Client: One leucine of the target, a protein-tyrosine phosphatase from Acetitomaculum ruminis, lies right against my 63-residue minibinder. What surrounds it?

The target is: MKTYGTLSQNTLKNKKSMGKIEILAMEKEEKMMDEIKNIIFVCNNGNCRSQIAAGIFNKKAAQMNLDIRALSRGIVVLFEEPLNQKAEAVMLANGIDTSGLKSQQLKNEEFSKDVLVLVMERKQKEVILSDYDNAQNVFVFSEYNGKSGDIVQPYGKTLTVYDNCYKMIQEQIDCLLEKWRTDNARN

The starting binder is: MDLSKMSKEELREMLFELQEDLIEVKKEIKKNKKYSGEIYKKKIKEILEIFLEIDKVEEELKK

Consultant: That is the target's L159, met by L48, F51 and L52 on the binder's second helix. Binder I44, L48 and F51 also cover a helical target surface formed by Q85, K86, A89, L92 and A93, while binder D55 pairs with K86. All structures and effects on binding here come from computer modelling, not measurement. Each candidate is compared with the incumbent, the best design so far.

Client: What does L to S at position 52 of the binder do?

Consultant: Predicted affinity decreases. L52 rests against target L159, and with serine the complex cannot be modelled reliably. A small polar side chain probably leaves that leucine poorly covered.

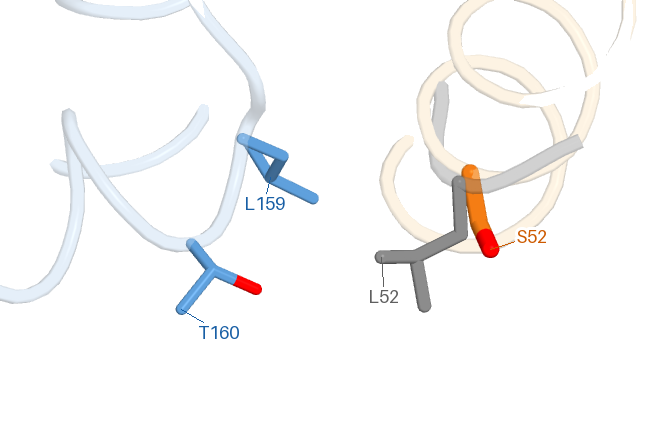
L to S at position 52 near target L159 and T160, with the old side chain gray, the new one orange and target residues blue. The close-ups each come from a single predicted structure, whose polar contacts are dashed; the description keeps to bonds found in a majority of the models.

Client: And L to F at position 48?

Consultant: This is predicted to weaken binding. L48 fits against target A89, A93 and L159, whereas the phenylalanine candidate has no dependable placement. The rigid ring may be too bulky there.

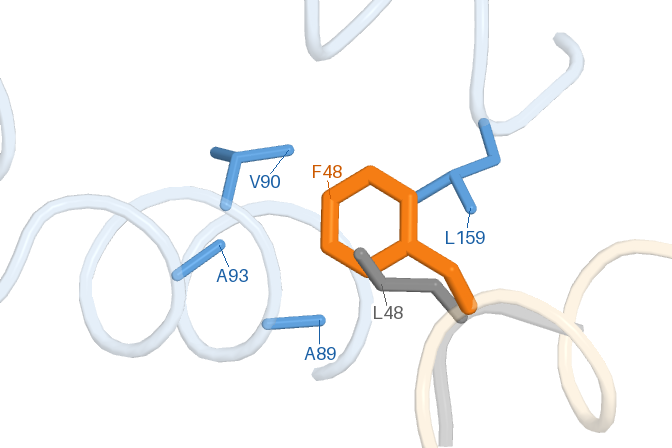
L to F at position 48, with target A89, V90, A93 and L159.

Client: How about K to Q at position 26?

Consultant: Predicted affinity increases greatly, and this becomes the incumbent. The position is on the first helix, where lysine and glutamine alike only graze target Q85. Removing a positive charge might matter, but the contacts don't explain the gain.

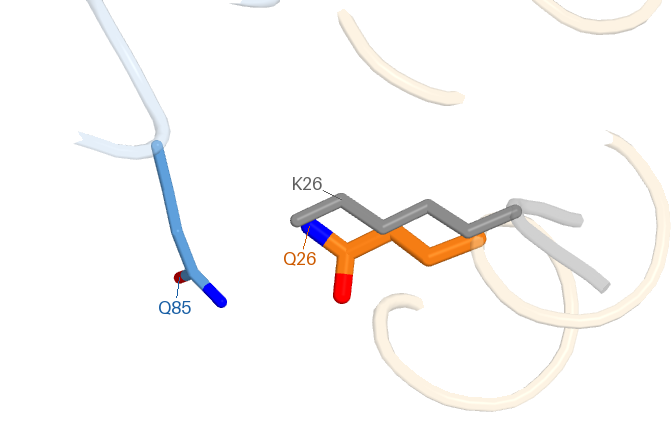
K to Q at position 26, beside target Q85.

Client: E to L at position 49?

Consultant: The predicted effect is strongly negative. Neither side chain keeps a steady contact with the target from this spot on the second helix, so the interface offers no explanation.

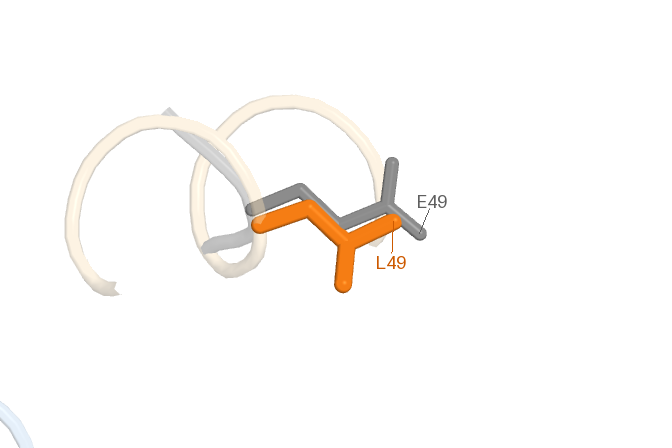
E to L at position 49, with no target residue near enough to show.

Client: What happens with L to I at position 48?

Consultant: Predicted affinity is about the same, so leucine stays. In the incumbent it touches target A89 and L159. Isoleucine, similar in size and equally nonpolar, keeps those and also reaches A93, without evident benefit.

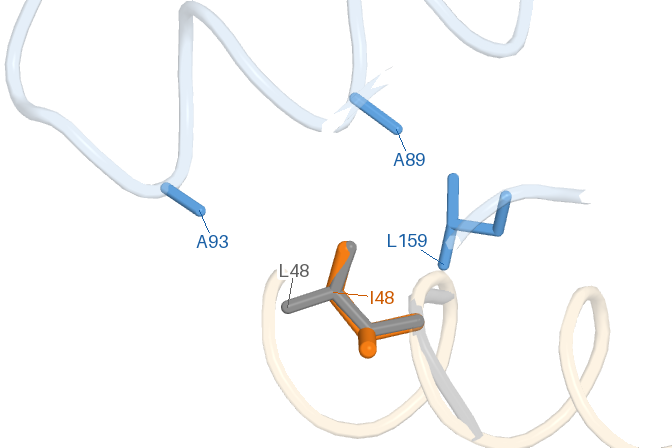
L to I at position 48, with target A89, A93 and L159.

Client: And L to Y at position 48?

Consultant: Predicted affinity is much lower. Leucine's packing against target A89 and L159 gives way to an uncertain arrangement. Together with phenylalanine, this suggests too little room for an aromatic ring.

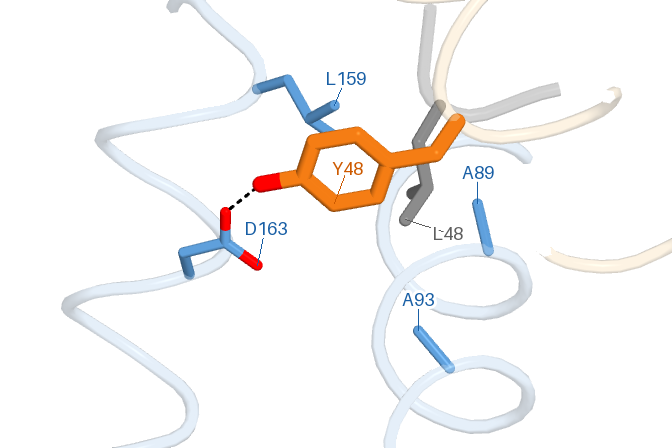
L to Y at position 48, with target A89, A93, L159 and D163.

Client: What about I to R at position 44?

Consultant: That is predicted to weaken binding severely. I44 lies on target L92 and A93, and arginine yields no trustworthy complex. A long, charged side chain probably suits this nonpolar patch poorly.

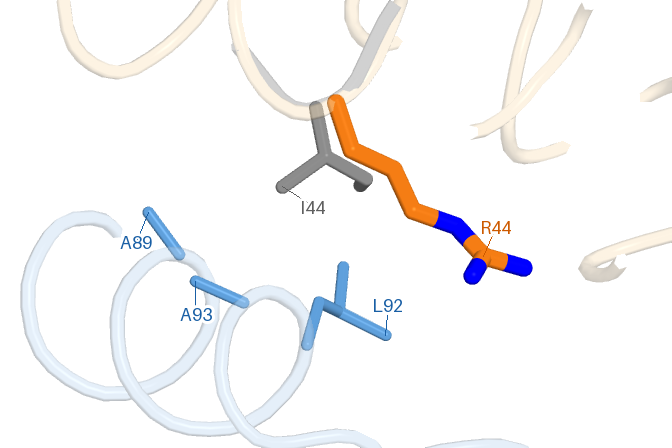
I to R at position 44, with the candidate laid onto the earlier design's pose near target A89, L92 and A93.

Client: F to I at position 51?

Consultant: Predicted affinity decreases sharply. F51 spans target Q85, K86, A89 and L159; isoleucine loses Q85, and the binder shifts. Its L48 leaves A89, while its L22 meets Q85, Q26 meets target E88, and K30 forms a salt bridge with E88. These new contacts apparently cannot make up for the ring.

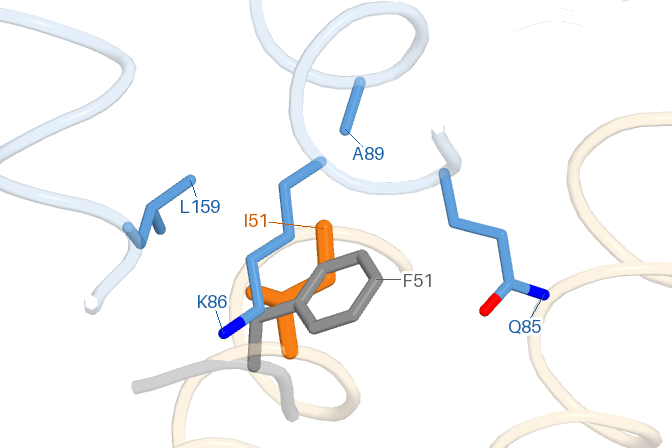
F to I at position 51, with target Q85, K86, A89 and L159.

Client: And F to L at position 51?

Consultant: The predicted effect is strongly negative, and the binder's placement becomes doubtful. With both aliphatic replacements faring badly, hydrophobicity alone seems insufficient. The broad ring probably bridges the target's helix and L159 in a way they cannot.

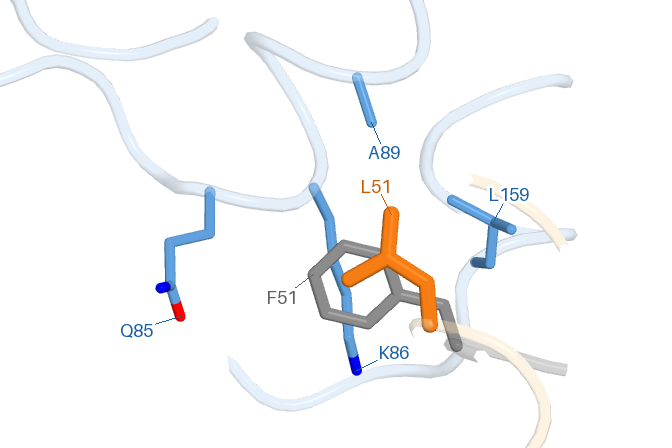
F to L at position 51, with target Q85, K86, A89 and L159.

Client: How does E to G at position 17 fare?

Consultant: Predicted affinity hardly moves, and the incumbent stands. Neither residue engages the target steadily from this part of the first helix. Glycine often destabilizes helices, but no cost shows here.

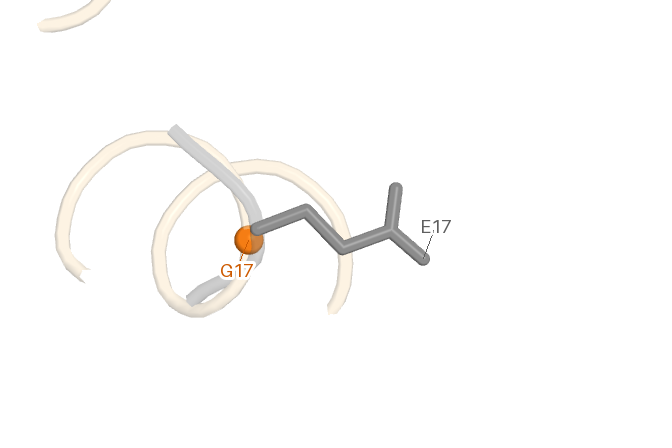
E to G at position 17, with no target residue within range.

Client: I to L at position 47?

Consultant: This is predicted to strengthen binding, and it joins Q26 in the new incumbent. Isoleucine, on the second helix, only brushes target A89, whereas leucine settles against it, and binder L48 regains A93. Branching farther from the backbone probably allows a closer fit.

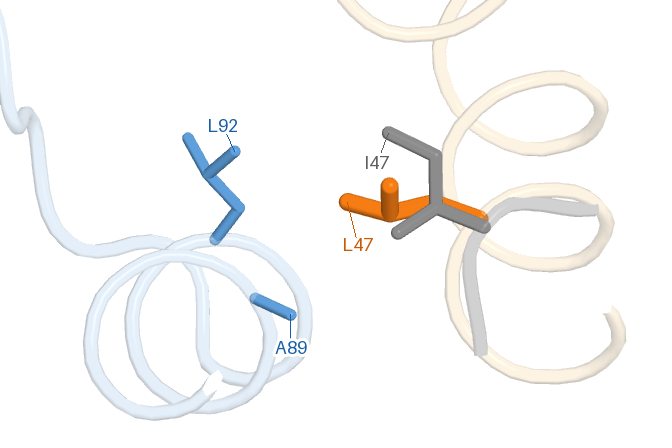
I to L at position 47, with target A89 and L92.

Client: What about K to Q at position 33?

Consultant: The predicted effect is neutral, so lysine remains. From a binder loop, K33 hydrogen bonds to target S99. Glutamine bonds to T98 as well as S99, suggesting either polar side chain can serve.

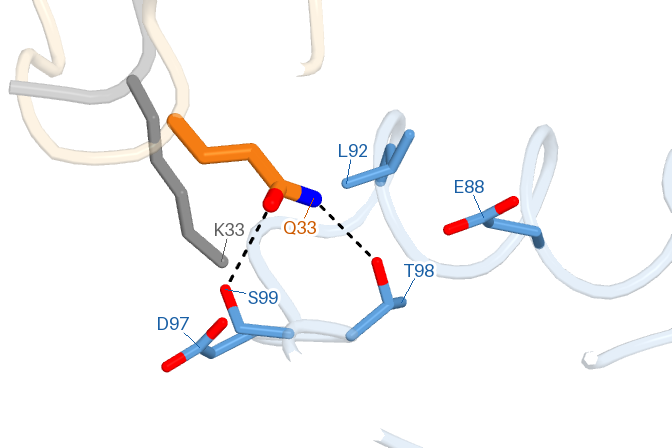
K to Q at position 33, with target E88, L92, D97, T98 and S99.

Client: L to V at position 48?

Consultant: Predicted affinity is essentially unchanged, and leucine is kept. The shorter valine gives up target A89 and A93 but still touches L159. This position seems to accept less bulk more readily than more.

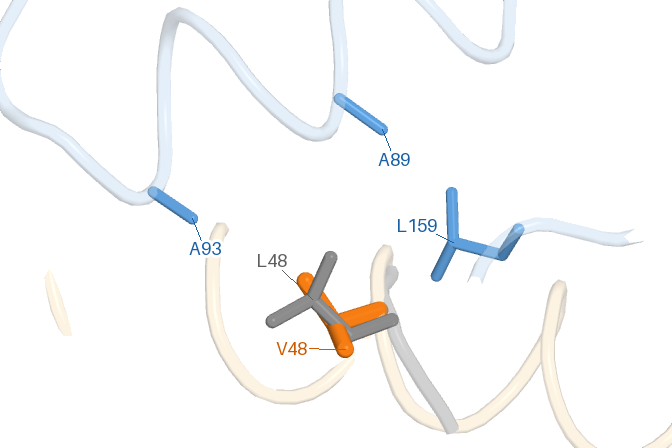
L to V at position 48, with target A89, A93 and L159.

Client: And D to A at position 55?

Consultant: Predicted affinity is far lower. D55 forms a salt bridge with target K86, lies against T158 and hydrogen bonds to the backbone of L159. Alanine merely skims T160, and the binder moves: I44 loses A93, and L47 and L48 lose A89. On its first helix, L22 now meets A89, while I23 and Q26 meet Q85. The carboxylate likely holds the second helix in register.

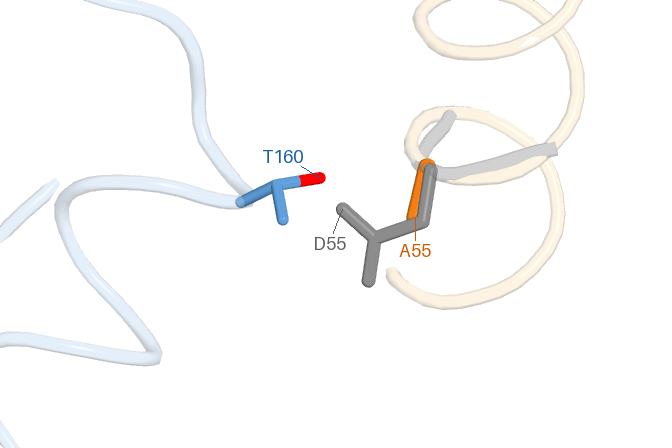
D to A at position 55, with the old binder laid onto the new pose near target T160.

Client: S to T at position 7?

Consultant: Predicted affinity stays about level, so serine is retained. Both are small polar residues, and neither makes lasting target contact from this loop.

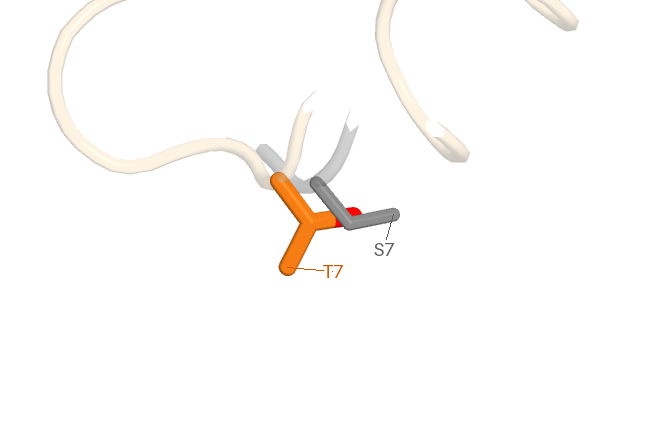
S to T at position 7, with no target residue close enough to appear.

Client: What does I to V at position 44 do?

Consultant: Little difference in binding is predicted, and the incumbent holds. Valine covers target L92 and A93 as isoleucine does, so a slightly smaller branched side chain seems sufficient.

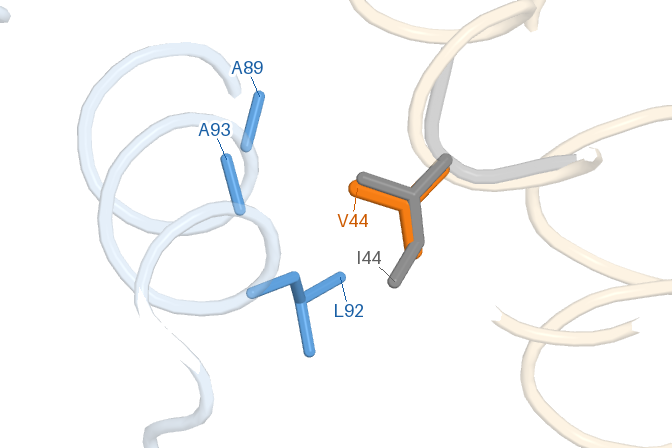
I to V at position 44, with target A89, L92 and A93.

Client: And I to Y at position 44?

Consultant: Predicted affinity decreases steeply. Where isoleucine sits on target L92 and A93, tyrosine leaves the binding geometry unresolved. Like arginine, it is probably too large or too polar.

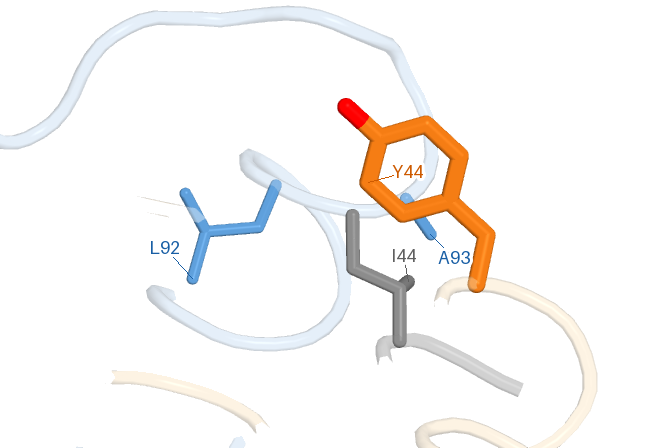
I to Y at position 44, with target L92 and A93.

Client: Which design comes out best?

Consultant: The one combining K to Q at position 26 with I to L at position 47. Its predicted affinity is far higher than the starting binder's, and its interface is modelled with confidence.

Its sequence is: MDLSKMSKEELREMLFELQEDLIEVQKEIKKNKKYSGEIYKKKIKELLEIFLEIDKVEEELKK

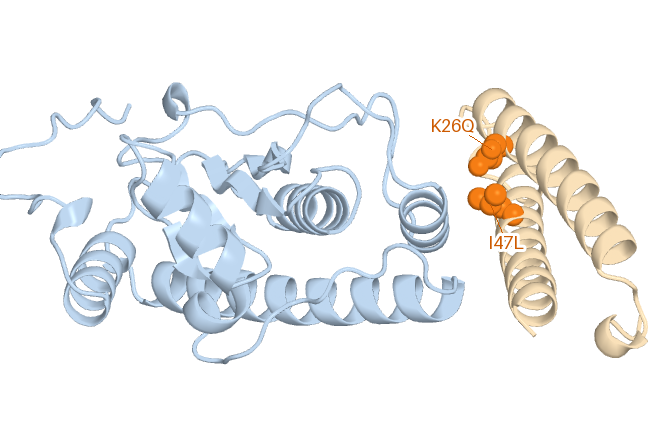
The final complex, with the target pale blue, the binder pale orange and side chains that differ from the start as orange spheres.

Client: So what does this target want from a binder?

Consultant: The predictions favor a nonpolar helical face over target A89, L92, A93 and L159, with an acidic anchor beside it. On the binder, that means isoleucine or valine at 44, leucine at 47 and 52, and leucine, isoleucine or valine at 48. They favor the phenylalanine ring at 51, and aspartate at 55 to engage target K86 and the L159 backbone. Lysine or glutamine serves at 33. Glutamine over lysine at 26 and glutamate over leucine at 49 are also preferred, for reasons the contacts don't reveal. They argue against aromatic rings at 44 or 48, arginine at 44, isoleucine or leucine at 51, serine at 52, and losing the carboxylate at 55.